# Mutational analysis of a minibinder against a DUF1488 protein

The target was a DUF1488 domain-containing protein from an Alphaproteobacteria bacterium, and the sequence used may represent one domain of it.

Target sequence: MVFFTFPEDARWNVELDAVEFTVLLGEYQGTVRVHRRVFQRMLDQSPTPERCLEAFHLQRTRFELSVERKLRRRQLTDDGNVEINGRDLRERDPRPVTRVDRVCALETR

The starting design was a helical minibinder of 89 residues: GKSDEEIVKEFLKKVLKKEPPKKIKRVLRSILELLSMEEDEEDEEKDNKKALEFIKKHPKEVVEQVLEHMKRYPKSRKVFLKLFKEFIQ

In silico complex, binder last:
């Protein structure tokens, strides 16, 4: 049985101006990047690296679900990684997943 | 000091009694995400009301889910506790 895992490794990437974190799925290991401007819409203050990381940690489940959707659709960057934009975060799942549904779905995914 | 469970319970009791400031509204949206509930990004007040209604009806479930998330993600825990403590003071 293969399912998504997200280690506690989020960090700021200065060169890419983005929050960066890892996603694991079976043997696949990818780097996810979320550019600072995505956080501009989420925050009521200037999106400093510290505030972007704090926002990620506060709402990490939303980012994780967006990554899962993109991986299921094989929407990868040219180097096999994942980029999350504002549109990805606004996208809804066709069927809402409750806490109970997530446990059951994890067993099949 | 207070345990994580005591802090979460205190936060939930207070958030039902007072109009939340903007920072706490973001916490409520995060709780919806933990509960796998739908969000309307364009209607923040609808999401806040949905979260508050669920907390009122199912407080034990919310406490359990927040604590489980905090055990799984220590850095997320740090952020949640910071915001909880600021609000309950």
């Amino acid at each position: 049985m293969v399912f998504f895992t997200f280690p506690e490794d989020a960090r700021w990437n200065v060169e890419l101006d983005a929050v960066e974190f890892t996603v694991l799925l079976g043997e696949y290991q990818g780097t996810v990047r979320v550019h600072r401007r995505v956080f501009q819409r989420m925050l009521d203050q200037s999106p400093t690296p510290e505030r972007c990381l704090e926002a990620f940690h506060l709402q990490r489940t939303r980012f994780e679900l967006s990554v899962e959707r993109k991986l299921r659709r094989r929407q990868l960057t040219d180097d096999g990684n994942v980029e999350i934009n504002g549109r990805d975060l606004r996208e809804r799942d066709p069927r809402p997943v409750t806490r109970v549904d997530r446990v059951c779905a994890l067993e099949t995914r | 000091g207070k345990s994580d469970e005591e802090i979460v319970k205190e936060f939930l009791k207070k958030v039902l009694k007072k109009e939340p400031p903007k920072k706490i509204k973001r916490v409520l949206r995060s709780i919806l995400e933990l509960l796998s509930m739908e969000e309307d990004e364009e209607d923040e007040e609808k999401d806040n009301k949905k979260a508050l209604e669920f907390i009122k009806k199912h407080p034990k479930e919310v406490v359990e889910q927040v604590l489980e998330h905090m055990k799984r993600y220590p850095k997320s825990r740090k952020v949640f506790l910071k915001l909880f403590k600021e609000f309950i003071q």

The site was largely helical. It included the target stretch from E54 to E64, which mixes charged and nonpolar side chains, the loop residue E8 and an arginine-rich region near the C-terminus. All structures and binding outcomes were computed, and none was measured experimentally. Each trial mutated the best design so far, termed the current lead.

## L34K

Predicted binding after L34K, in binder helix 2, was worse than that of the starting design. The leucine had only grazed target T61, whereas the lysine lay against T61 and L65 and made a backbone hydrogen bond with R102. However, the pose shifted, and binder S30 and K82 lost their bonds to target L58 and E54, which may have outweighed the gains. The mutation was discarded.

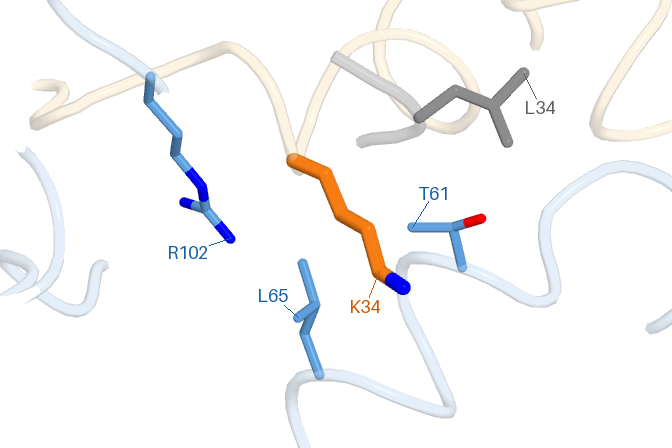
L34K near target T61, L65 and R102, with the old binder overlaid on the new pose (old side chain gray, new orange, target residues blue). These views use one predicted model apiece and draw its polar contacts as dashes; the text counts only contacts that most of the models share.

## S36G

Introducing S36G into a binder loop raised the predicted affinity, and this design became the current lead. The serine had rested on target T98. Glycine scarcely reached it, but neighbouring binder M37 gained contact with target V100. Removing the side chain may have let the loop settle more favourably.

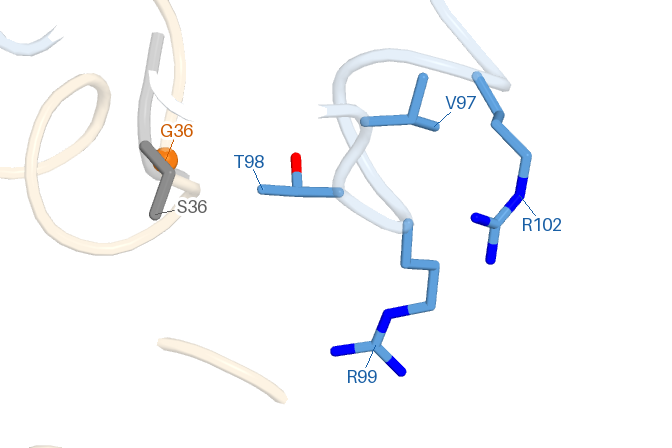
S36G beside target V97, T98, R99 and R102.

## D40A

Judged against the current lead, D40A conferred little change in predicted binding and was not kept. This loop aspartate had formed a salt bridge with target R92, while alanine made no stable contact. Binder E33 also lost its hydrogen bond to target Q59. The salt bridge appeared dispensable, as solvent-exposed ion pairs often are.

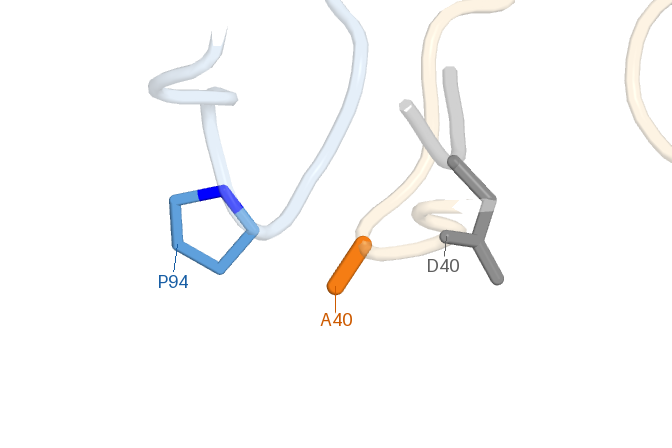
D40A near target P94, with the old binder overlaid on the new pose.

## M37A and Y73F

With the loop mutations M37A and Y73F, modelled binding was worse than that of the current lead, and both were dropped. Alanine lost the methionine's contact with target V100. Phenylalanine preserved the tyrosine's packing on target E8 and R60, although it lacks the hydroxyl. The loss could not be assigned to either mutation alone.

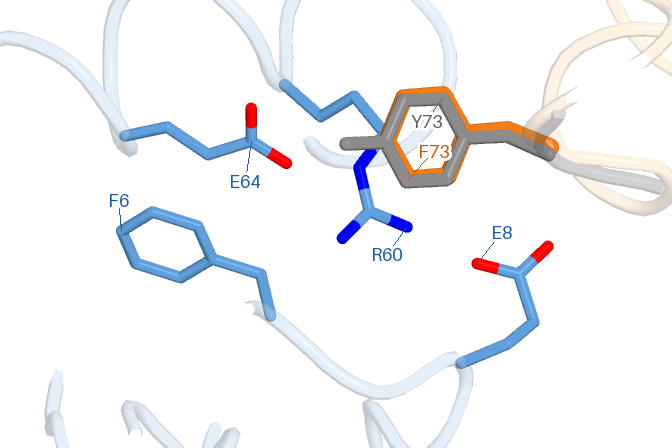
Y73F among target F6, E8, R60 and E64.

## Y73Q

Introducing Y73Q alone sharply lowered the predicted affinity, so tyrosine was retained. Glutamine touched and hydrogen-bonded to target R60 but no longer reached E8, and binder H69 also lost contact with R60. A broad aromatic ring probably covers this charged surface better than a flexible amide.

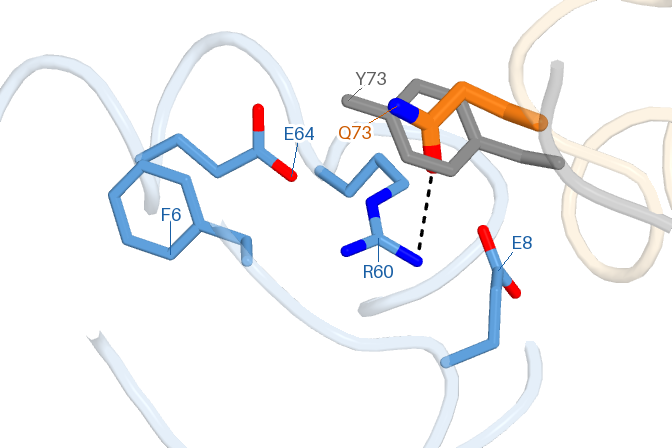
Y73Q among target F6, E8, R60 and E64.

## E33D

Relative to the current lead, E33D in helix 2 conferred improved predicted binding and was carried forward alongside S36G. Glutamate had hydrogen-bonded to target Q59 and lain against R62. Aspartate gave up that bond and contacted both T61 and R62. The shorter acid may fit better beside the arginine, although contacts with target V100 and C104 were lost elsewhere, leaving the gain only partly explained.

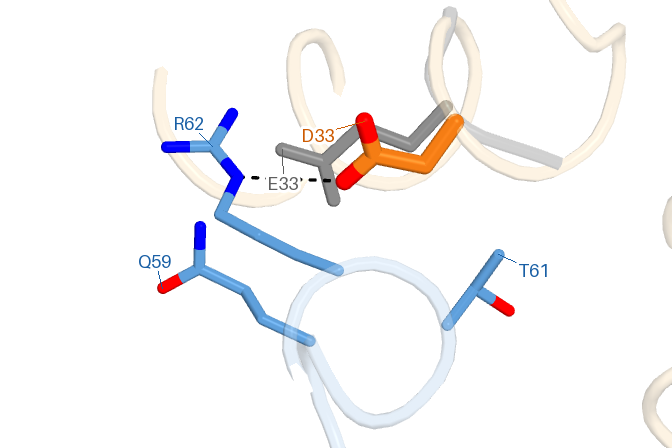
E33D beside target Q59, T61 and R62.

## E39V and L83V

Predicted binding after E39V and L83V was better than that of the current lead, and both were adopted. In the loop, V39 simply rested on target R62, replacing the glutamate's salt bridge to R62 and backbone hydrogen bond with R92. In helix 5, V83 kept the leucine's contact with target L58.

Helix 2 also engaged further, with binder K23 reaching target E54 and L58 and binder R26 meeting Q59. Binder R29 no longer lay close to the similarly charged target R62. These adjustments may explain the gain, but neither mutation was tested separately.

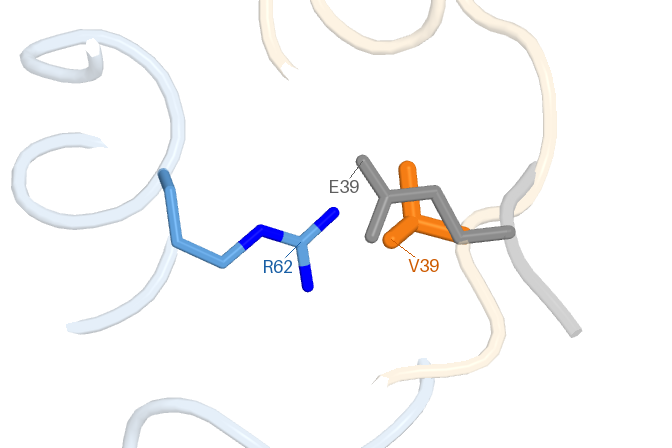
E39V beside target R62.

## S76E

Placing S76E in helix 5 greatly reduced the computed affinity, and it was rejected. Serine had hydrogen-bonded to target H57 and made a backbone hydrogen bond with E8. Glutamate still touched H57 and gained a salt bridge to R60, but lost those hydrogen bonds, while binder H69 lost contact with R60. The position seemed too confined for the longer side chain.

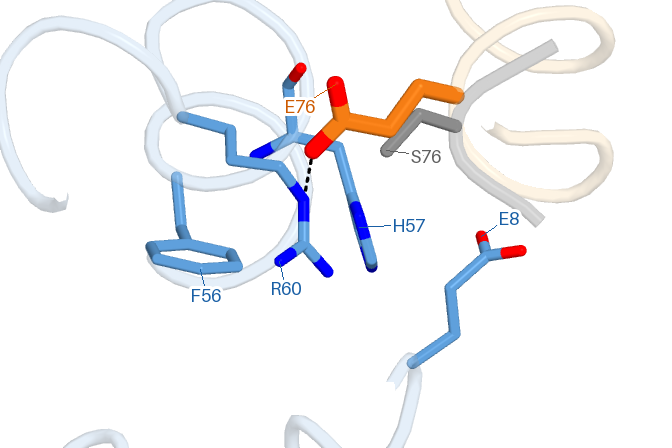
S76E among target E8, F56, H57 and R60.

## F80V

Compared with the current lead, F80V conferred greatly diminished binding in the prediction and was discarded. The helix 5 phenylalanine had packed against target L58, which valine could hardly reach. With no other contact changes apparent, poorer burial of this hydrophobic residue was the likely cause.

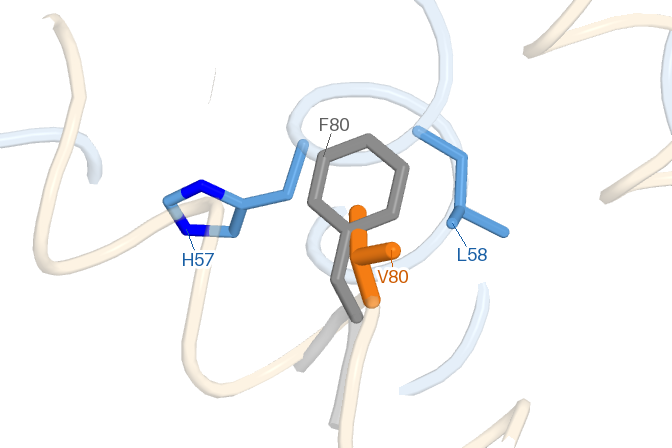
F80V beside target H57 and L58.

## H58N and F80W

Modelled binding after H58N and F80W was on par with that of the current lead, which stayed in place. In a binder loop, asparagine lost the histidine's packing on target V103 and E107 and its hydrogen bond to E107. Tryptophan maintained contact with target L58 and added a hydrogen bond to the H57 backbone. A large aromatic thus seemed acceptable at position 80, though the mutations may have offset each other.

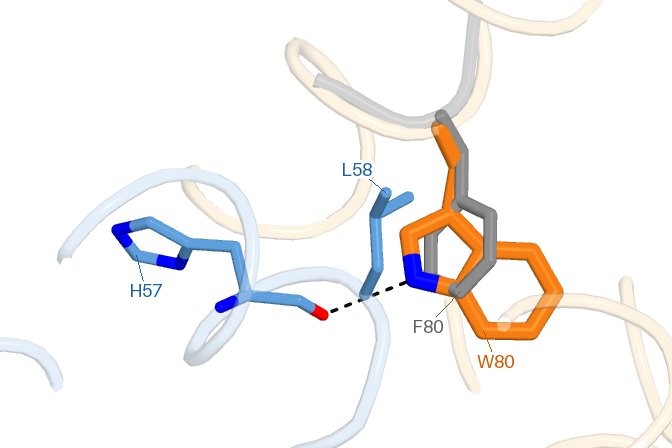
F80W beside target H57 and L58.

## P74F

Introducing P74F into helix 5 markedly lowered the predicted affinity, and proline was kept. It had made only marginal contact with target E8, whereas F74 formed a backbone hydrogen bond with that residue. However, binder K23 lost contact with target L58, and binder R26 and S30 with Q59. The rigid proline may help position the helices without contributing much contact itself.

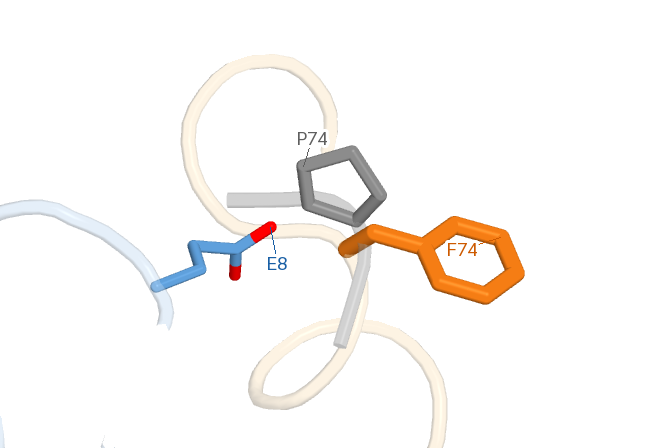
P74F beside target E8.

## S76N

Judged against the current lead, S76N conferred much weaker predicted binding and was not adopted. Asparagine kept the backbone hydrogen bond with target E8, bonded to the backbone of H57 and additionally touched R60. Elsewhere, binder M37 lost target V100, and binder H58 its bond to E107. The local contacts did not explain the loss, but both replacements for S76 were larger, suggesting a size limit.

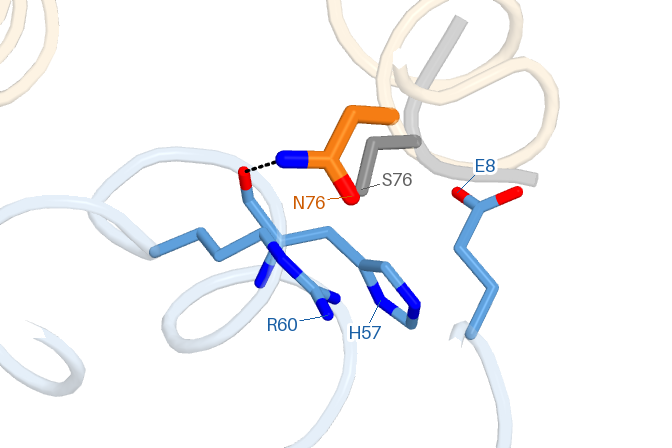
S76N among target E8, H57 and R60.

## E61G

Predicted binding after E61G, in binder helix 4, roughly matched that of the current lead, which was retained. Glutamate had lain against target R99 and V103 and formed a salt bridge with R99. Glycine instead made a backbone hydrogen bond with E107, and binder H58 gained contact with target C104. The salt bridge was apparently either minor or compensated.

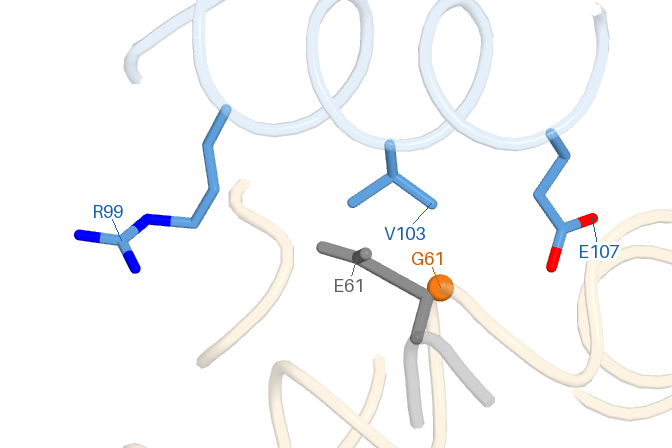
E61G near target R99, V103 and E107.

## L34T and G36L

Introducing L34T and G36L together substantially lowered the expected affinity, and neither was kept. Binder L34 had grazed target T61, and G36 had made a backbone hydrogen bond with T98. Neither replacement held a stable contact. The pose shifted, and helix 2 lost contacts with target D44, L58 and Q59. Leucine may have crowded the loop, or threonine destabilised the helix, but these effects could not be separated.

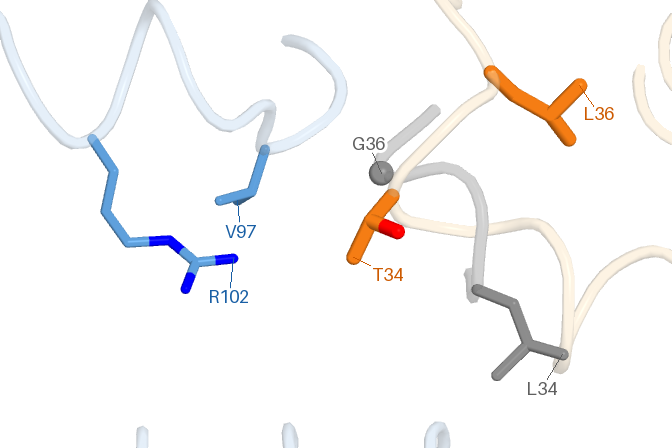
L34T and G36L near target V97 and R102, with the old binder overlaid on the new pose.

## V79L

Relative to the current lead, V79L in helix 5 conferred far poorer modelled binding and was rejected. Leucine touched target E54, H57 and L58, just as valine had. However, binder K23 lost E54 and L58, and binder R26 lost Q59. The extra bulk may have displaced helix 2 from this patch.

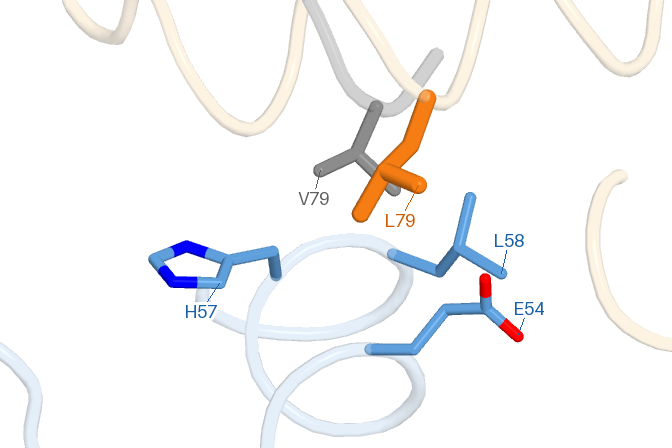
V79L among target E54, H57 and L58.

## K23E

Predicted binding after K23E, in helix 2, was worse than that of the current lead, so lysine was retained. It had formed a salt bridge with target E54 and lain against L58. Glutamate made no stable contact, plausibly because E54 repelled it. Binder K82 paired with E54 instead, without making up the loss.

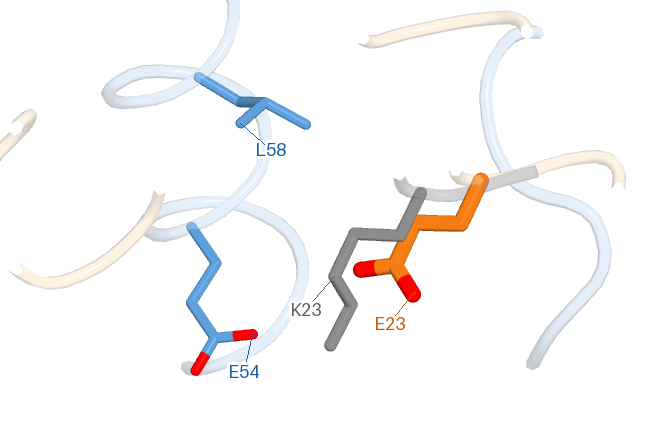
K23E near target E54 and L58.

## The final design and the requirements of the site

The best design carried E33D, S36G, E39V and L83V. Its predicted binding was far better than that of the starting design, and its interface was modelled with confidence.

Final sequence: GKSDEEIVKEFLKKVLKKEPPKKIKRVLRSILDLLGMEVDEEDEEKDNKKALEFIKKHPKEVVEQVLEHMKRYPKSRKVFLKVFKEFIQ

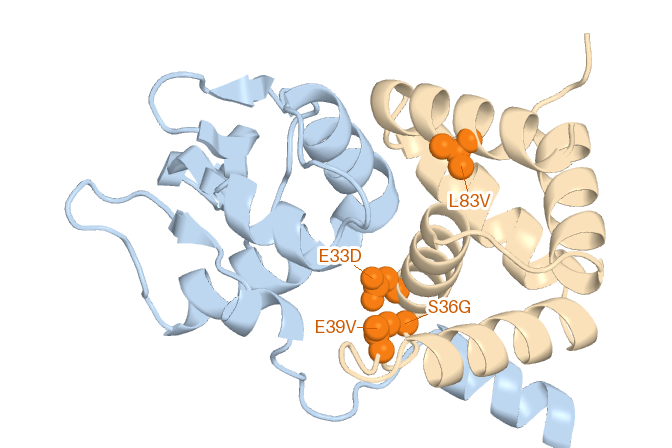
The final complex, with the target in pale blue, the binder in pale orange and side chains that differ from the start as orange spheres.

The predictions favoured an interface centred on target L58, enclosed by binder K23, V27, V79, F80 and V83. This patch called for a large aromatic at binder position 80, a compact valine at 79 and a positive side chain at 23 to meet target E54. Beside target E8, H57 and R60, the preferred binder residues were tyrosine at 73, proline at 74 and a small serine at 76.

Near target R62 and T98, the models favoured a short acid at binder position 33, which formed a salt bridge with R62 in the final model, and glycine at 36. Valines at 39 and 83 were supported only as a pair, while the salt bridges from binder D40 and E61 appeared dispensable.

The predictions argued against enlarging binder positions 74, 76 or 79, shrinking 73 or 80, reversing the charge at 23, or placing lysine at 34. Overall, they favoured a close fit around target H57 and L58 over additional polar contacts.